The surface this binder covers is formed by one face of a helix, a neighbouring short helical stretch and a polar loop at the end of a strand. It belongs to an amino-acid N-acetyltransferase from Coriobacteriia, possibly one domain of the full protein. All structures and outcomes here are computed, and none has been tested experimentally.

Target: MNDLTHDRQQTNEYSLRKAIATDEQAVRALMHLGGMGLAADWQNATVAVDSNGTLIGYIRIQETSKGPHVAPVAVMPAWQGHGVGRALMQAELEQHHALKLVSRGDAAGFYHALGGTEISFDEISGDLEEDCEHCADRAACQPVAFILTLEATHG

Starting binder: SLSKKEKKKLKKEMAKRIIKVMKEFKKENKGKELTDELLDELIDILLNDKEAKKLAKKLGKSDKEFEEIVKEAILYYFFYPNGEEELLKRN

In silico complex, binder last:
């Protein structure tokens, strides 16, 4: 009964759920502060909330001609290192089985640890609505494209 | 380099300065919805605050790290219960 949540039920300090309409203002602020606009389909997402109902993490999936992409995953800095990003990714992988994404270079280690495989940017959809935040800073960001699959993250 | 005690003191000073600026901003914008435009205005105010910048430099924070601190502070202050208290503790 509890083995499905063994690694993700670290402290009962947060839980995952589907995004709902009342999350909009918090999601909008989180996206804007990350240099992104709020996508029309922003609600196609899973959120992590703490015991007070405060949003601490967000993952949006964009369906594209090249399959579902993560666009984006964001975790409040105070909650980084608590497994929130991994839990969000795993929740969406269970729905989609495979997800593509573009990672900042300094975050690539996280995706490698999740079992991600680096792929060519040719595999990433040109339809991706993710604002190329920090376009002026792209060379400094050194982005890496990944695919994650449910089988790789379990094993 | 800075001792653990000196870092803690400087972090608290920076948090207090950032909170003061945000309190003044909230007061000046009382009754307004916190739109993307107001968020951008606040970010600009904080990133250009001479006292906060000086404290960030003393702490060895890059411009990128300082921007992240500012954005996190805004989220805590405006969107978290007890956010002011948390900012004073976590910094």
């Amino acid at each position: 009964m509890n083995d499905l949540t063994h690694d993700r039920q670290q402290t009962n300090e947060y839980s995952l759920r589907k995004a709902i309409a009342t999350d909009e203002q918090a999601v909008r602020a989180l996206m804007h502060l990350g240099g992104m606009g709020l996508a029309a389909d922003w609600q196609n997402a899973t959120v992590a909330v703490d015991s007070n109902g405060t949003l601490i993490g967000y993952i949006r999936i964009q369906e594209t001609s090249k399959g579902p992409h993560v666009a984006p995953v964001a975790v409040m800095p105070a909650w980084q290192g608590h497994g929130v990003g991994r839990a969000l990714m795993q929740a969406e992988l269970e729905q989609h089985h495979a997800l593509k994404l573009v990672s900042r270079g300094d975050a690539a280690g996280f995706y490698h640890a999740l079992g991600g495989t680096e792929i060519s940017f040719d595999e990433i959809s040109g339809d991706l609505e993710e604002d190329c935040e920090h376009c002026a800073d792209r060379a400094a960001c050194q982005p890496v494209a990944f695919i994650l699959t449910l089988e790789a993250t379990h094993g | 380099s800075l001792s653990k005690k000196e870092k803690k003191k400087l972090k608290k000073e920076m948090a207090k300065r950032i909170i003061k600026v945000m309190k003044e901003f909230k007061k000046e914008n009382k009754g307004k919805e916190l739109t993307d435009e107001l968020l951008d205005e606040l970010i600009d105010i904080l990133l250009n605050d001479k006292e906060a910048k000086k404290l960030a430099k003393k702490l060895g924070k890059s411009d990128k790290e300082f921007e992240e601190i500012v954005k996190e502070a805004i989220l805590y202050y405006f969107f978290y219960p007890n956010g002011e208290e948390e900012l004073l503790k976590r910094n």

The starting binder, 91 residues long, has no reliably modelled position on the target. It serves as the initial running best, and each design is made from, and compared with, the running best of the moment.

The first design puts K71L, I74T and L75V into the binder's fourth helix, where the original residues have no contacts we can assign. Predicted affinity falls. There is still no dependable pose, so the structure offers no explanation.

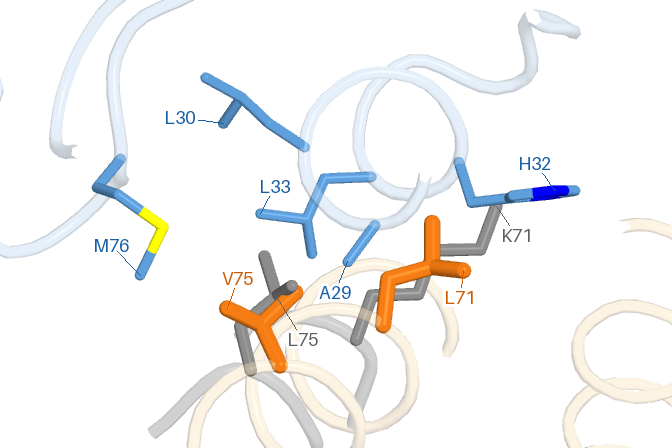
L75V and K71L near target Ala29, Leu30, His32, Leu33 and Met76, with old side chains gray, new ones orange and target residues blue. Only one of the repeated predictions is pictured each time, with dashes for its possible hydrogen bonds; the text goes by what most predictions agree on, which may be fewer bonds.

Next come D36E in the second helix, E72D in the fourth and Y80H in the loop after it, again with no known contacts beforehand. Predicted affinity rises sharply, and this becomes the running best. The binder now docks: its Glu36 forms a salt bridge with target Arg28 and rests against His32. Binder Asp72 lies on target Pro77 and Ala78, hydrogen-bonding to the Ala78 backbone, while binder His80 hydrogen-bonds to target Asp50 and Asn52 and touches Thr54. These polar anchors plausibly fix the orientation together, though their shares cannot be separated.

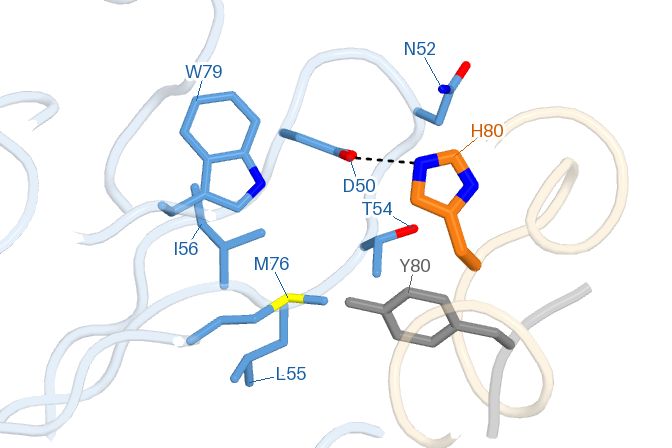
Y80H, with target Asp50, Asn52, Thr54, Met76 and Trp79.

K4E reverses a charge in the first helix, where binder Lys4 makes no persistent contact. Predicted affinity is essentially unchanged, and the mutation is not kept. Glu4 also stays clear of the target, although binder His80 loses its hydrogen bond to target Asp50.

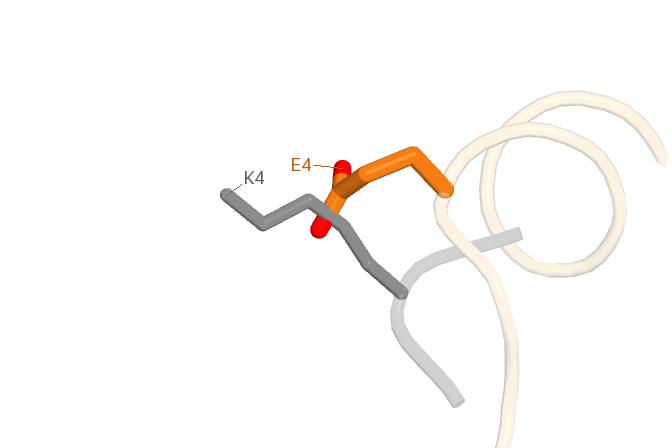
K4E, with no target residue near enough to draw.

E36A, D72F and H80Y replace the binder residues that meet target Arg28, the Ala78 backbone and the Asp50–Asn52 loop, respectively. Together they are predicted to weaken binding greatly, and the pose becomes uncertain. Alanine cannot form the salt bridge, phenylalanine has no hydrogen-bonding group and tyrosine is bulkier than histidine, so any of them could contribute.

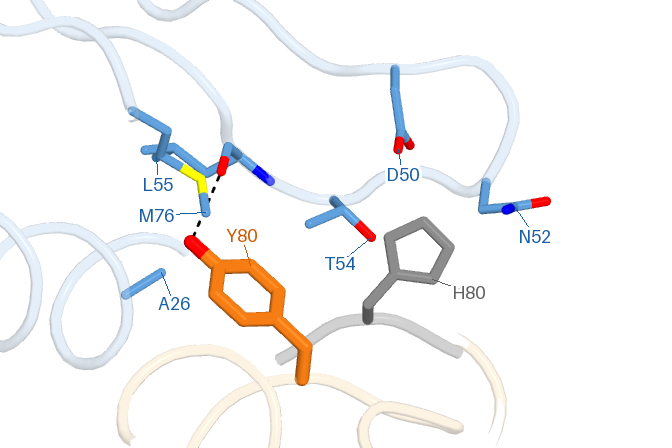
H80Y, with target Asp50, Asn52, Thr54 and Met76.

The following design combines E33R, E36Q and F79Y. Binder Glu33, in a loop, hydrogen-bonds to target Gln25, Glu36 pairs with Arg28, and the loop residue Phe79 covers target Gln25, Ala26 and Ala29. A large drop in affinity is predicted, with no trustworthy docking. Trading two acids for an amide and a base near target Arg28 is a likely cause.

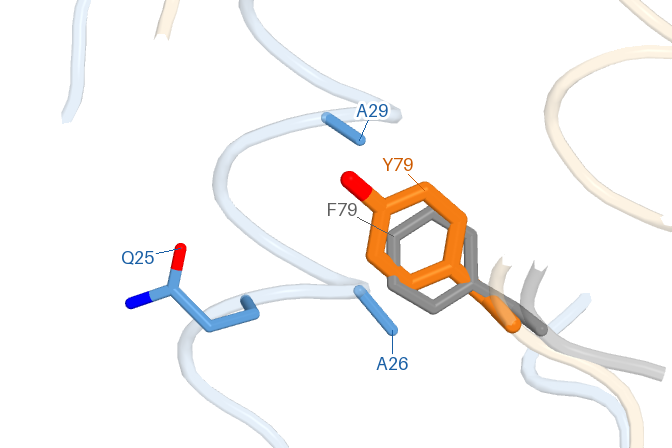
F79Y, with target Gln25, Ala26 and Ala29.

E36N, D72F and F79H alter the binder's partners for target Arg28, the Ala78 backbone and the Ala26–Ala29 patch. The set is expected to hurt badly, and no clear pose emerges. Asparagine is short and neutral, phenylalanine cannot accept a hydrogen bond, and histidine is probably a poorer cover for two methyl groups than a phenyl ring.

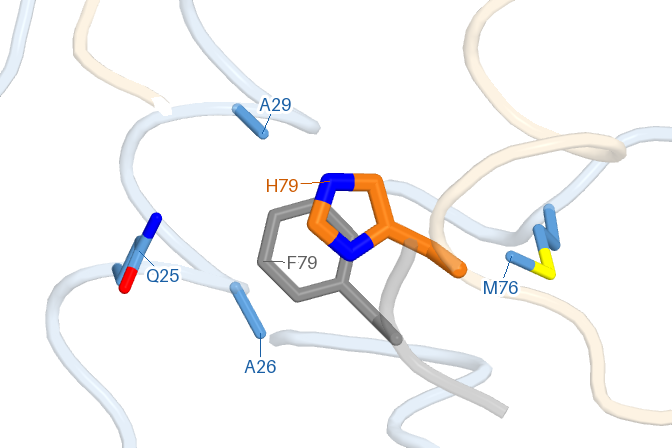
F79H, with target Gln25, Ala26, Ala29 and Met76.

With K71R, D72A and F79Y, the residues replaced are binder Lys71, which lies against target Leu33 and hydrogen-bonds to its backbone, Asp72 at Pro77 and Ala78, and Phe79 on the target helix. Predicted affinity falls steeply, although the binder still docks. Arg71 gains a hydrogen bond to the target His32 backbone, but Ala72 retains only Pro77 and Tyr79 only Ala29. Hydrogen bonds to target Gln25, Trp79 and Asp50 vanish, and binder Lys64 approaches the like-charged target Arg104. These losses apparently outweigh the extra bond.

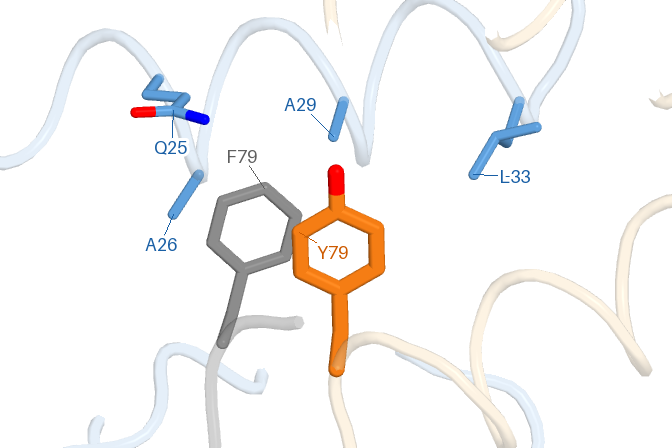
F79Y, with target Gln25, Ala26, Ala29 and Leu33.

E68D shortens an acid in the binder's fourth helix that leans on target Pro77. Predicted affinity rises, and the mutation joins the running best. Asp68 touches the same proline, so the contacts do not explain the gain.

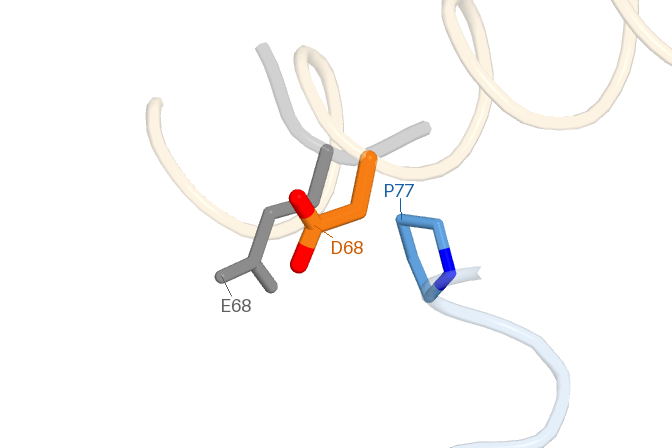
E68D, with target Pro77.

Then come K4L, E36Q and D72G. Binder Lys4 is off the interface, Glu36 holds target Arg28, and Asp72 now sits against Met76 as well as Pro77 and Ala78. These mutations are expected to reduce affinity severely, and the model cannot place the binder with confidence. Glutamine has roughly glutamate's shape without its charge, while glycine removes the side-chain anchor and may loosen the helix.

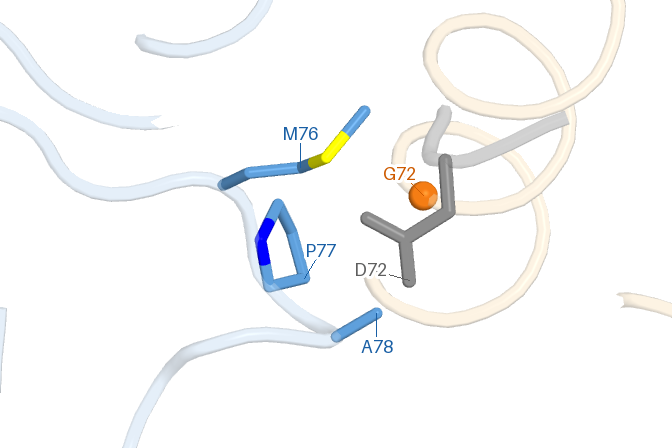
D72G, with target Met76, Pro77 and Ala78.

E36R, I74V and Y76I change the salt-bridging glutamate and two residues of the fourth helix. Binder Ile74 only grazes target Leu33, whereas Tyr76 rests on Thr54 and Met76 and hydrogen-bonds to Trp79. Binding is predicted to weaken drastically, and the defined pose is lost. An arginine facing target Arg28 should be repelled, and isoleucine offers neither tyrosine's ring nor its hydroxyl.

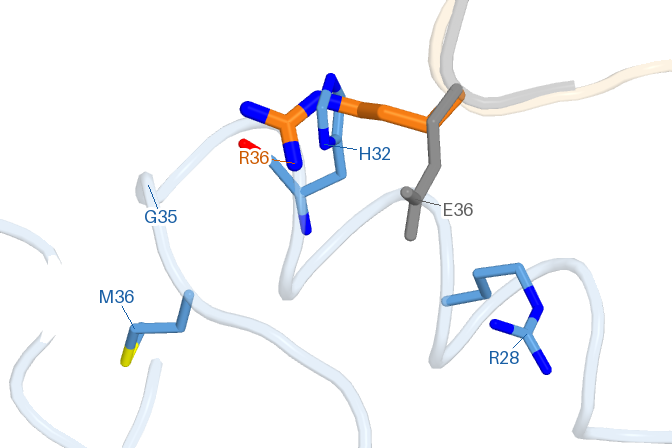
E36R laid onto the earlier design's pose, with target Arg28, His32, Gly35 and Met36.

L39D puts an acid in the second helix, where binder Leu39 lies against target Ala29 and His32. This single mutation is expected to hurt a great deal. Asp39 keeps His32 but loses Ala29, and the neighbouring binder Asp40 stops packing against His32. The site seems to need a hydrophobic side chain, since a carboxylate would be costly to bury beside an alanine.

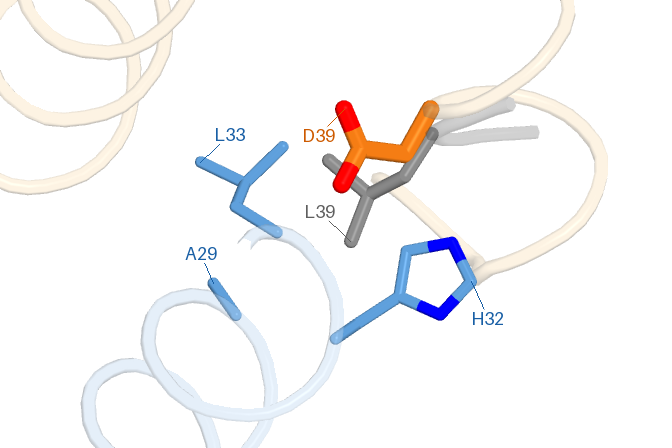
L39D, with target Ala29, His32 and Leu33.

In E36Y, D68T and R90K, the outgoing residues are binder Glu36 at target Arg28 and His32, Asp68 at Pro77, and Arg90, in the fifth helix, which brushes Ala78 and Trp79. Predicted affinity plunges, and no binding position is well supported. The missing salt bridge is again a suspect, although the other two mutations may contribute.

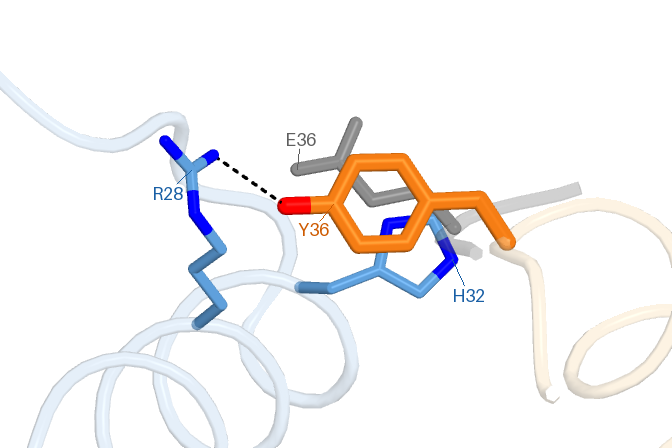
E36Y, with target Arg28 and His32.

Another design brings K11R in the first helix and E86N and L87V in the fifth. Of the three binder residues, only Glu86 has a steady contact, a hydrogen bond to target Asn52. The combination is expected to enhance affinity, and all three mutations enter the running best. Asn86 hydrogen-bonds to target Thr54, which binder His80 lets go, while Arg11 and Val87 make no lasting contact. Removing an acid near the loop bearing target Asp50 may help, but no design isolates that effect.

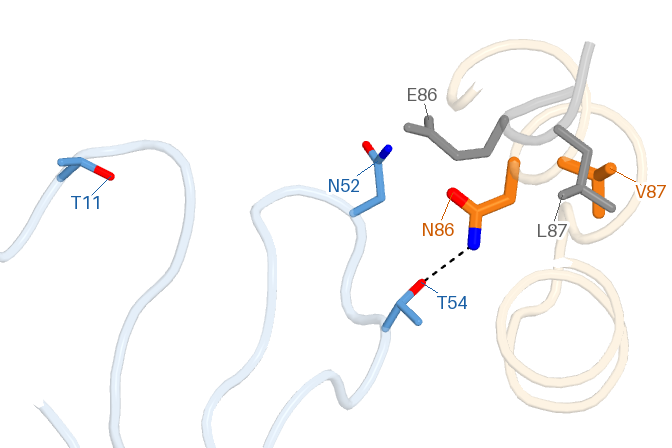
E86N and L87V, with target Thr11, Asn52 and Thr54.

K4E is then tried with L75I and R90Q. Binder Lys4 remains away from the target, Leu75 nestles among target Ala29, Leu30, Leu33 and Met76, and Arg90 now forms a salt bridge with Asp50. Predicted affinity falls. Ile75 keeps only Leu33 and Met76, and Gln90 has no stable partner. Binder Glu33 also releases target Gln25, although Ile74 settles against Leu33. Since K4E alone made little difference earlier, poorer hydrophobic fit and the lost charge pair are the likelier causes.

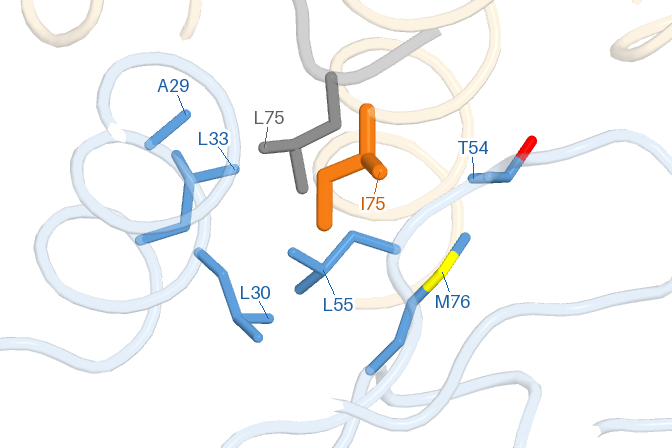
L75I, with target Ala29, Leu30, Leu33 and Met76.

E36D, D72T and L75I are modest changes in size or shape. Binder Glu36 contacts target Arg28 and His32, Asp72 bonds to the Ala78 backbone, and Leu75 fills the hydrophobic patch. They are predicted to weaken binding substantially, and the pose shifts. Asp36 touches only His32, suggesting that the charge needs glutamate's length to reach Arg28. Thr72 loses Pro77 and the backbone hydrogen bond, and Ile75 again misses Leu30. Binder Tyr76 gains a hydrogen bond to target Asp50, but Asn86 loses its bond to Thr54.

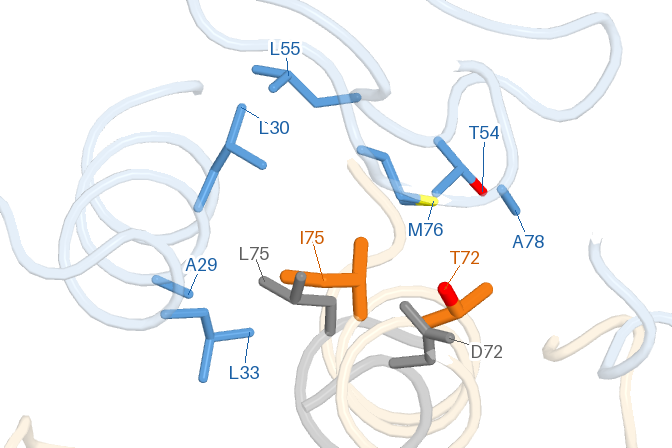
L75I and D72T, with target Ala29, Leu30, Leu33, Met76 and Ala78.

D40P, D72E and F79A act on binder Asp40, which hydrogen-bonds to target His32, Asp72 at the Ala78 backbone, and Phe79 over Gln25, Ala26 and Ala29. The expected loss of affinity is large, and the docking becomes unreliable. Proline probably disturbs the second helix, glutamate may be too long for the backbone contact, and alanine leaves little to cover the target helix.

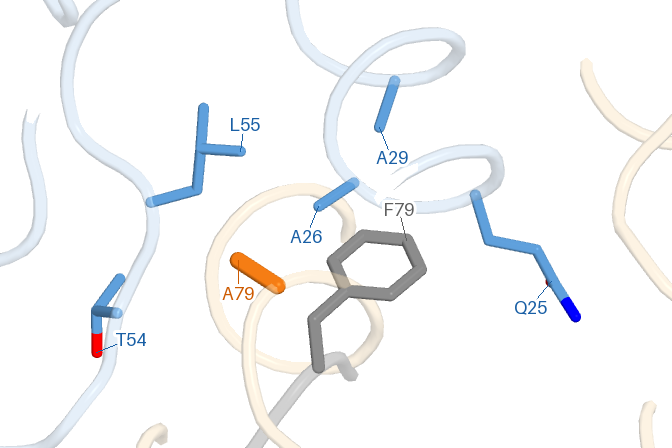
F79A, with target Gln25, Ala26 and Ala29.

L34M changes a binder loop residue that only skims target Gln25. Predicted affinity holds about level, and the mutation is not carried forward. Met34 makes the same glancing contact, as fits a peripheral position.

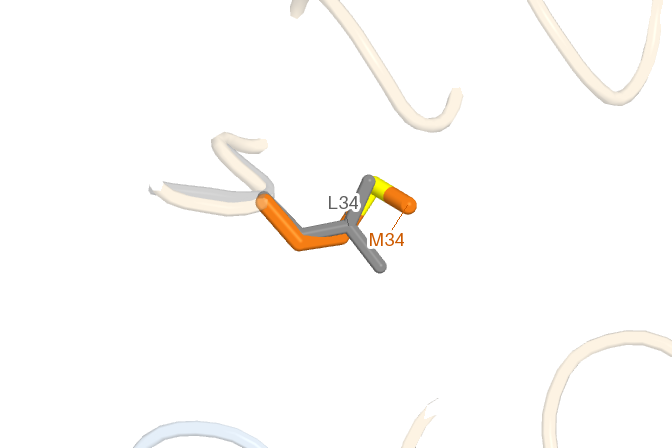
L34M, with no target residue close enough to draw.

The best design overall is therefore the one that adds K11R, E86N and L87V to the earlier D36E, E72D, Y80H and E68D. Its interface is confidently modelled, and its predicted affinity is far above that of the start.

Final binder: SLSKKEKKKLRKEMAKRIIKVMKEFKKENKGKELTEELLDELIDILLNDKEAKKLAKKLGKSDKEFEDIVKDAILYYFFHPNGEENVLKRN

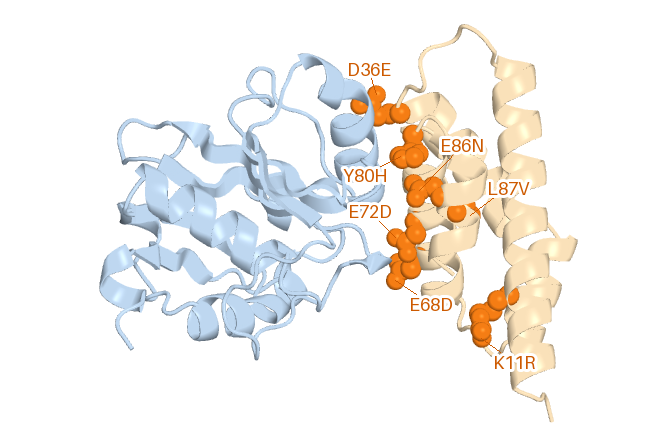
The final complex, with the target pale blue, the binder pale orange and side chains that differ from the start as orange spheres.

For this target, the predictions favor a hydrophobic centre surrounded by polar anchors of suitable length. In the centre, binder Leu39, Ile43, Leu75 and Phe79 cover the target helix from Gln25 to Leu33, with Leu75 also reaching Met76. At the edges, they favor glutamate at binder position 36 for target Arg28, aspartate at 72 for the Ala78 backbone and aspartate at 68 beside Pro77. Binder His80, Asn86 and Arg90 meet target Asn52, Thr54 and Asp50, respectively. Binder Glu33, Asp40, Lys71 and Tyr76 add hydrogen bonds to target Gln25, His32, the Leu33 backbone and Trp79.

The predictions argue against aspartate at binder position 39, the clearest warning because it was tested alone. They also disfavor shortening, neutralizing or reversing the acid at 36, replacing Asp72 or Phe79, and putting a β-branched residue at 75, though those lessons all come from combined mutations. Positions 4 and 34 appear tolerant of the single changes tried, with little to gain.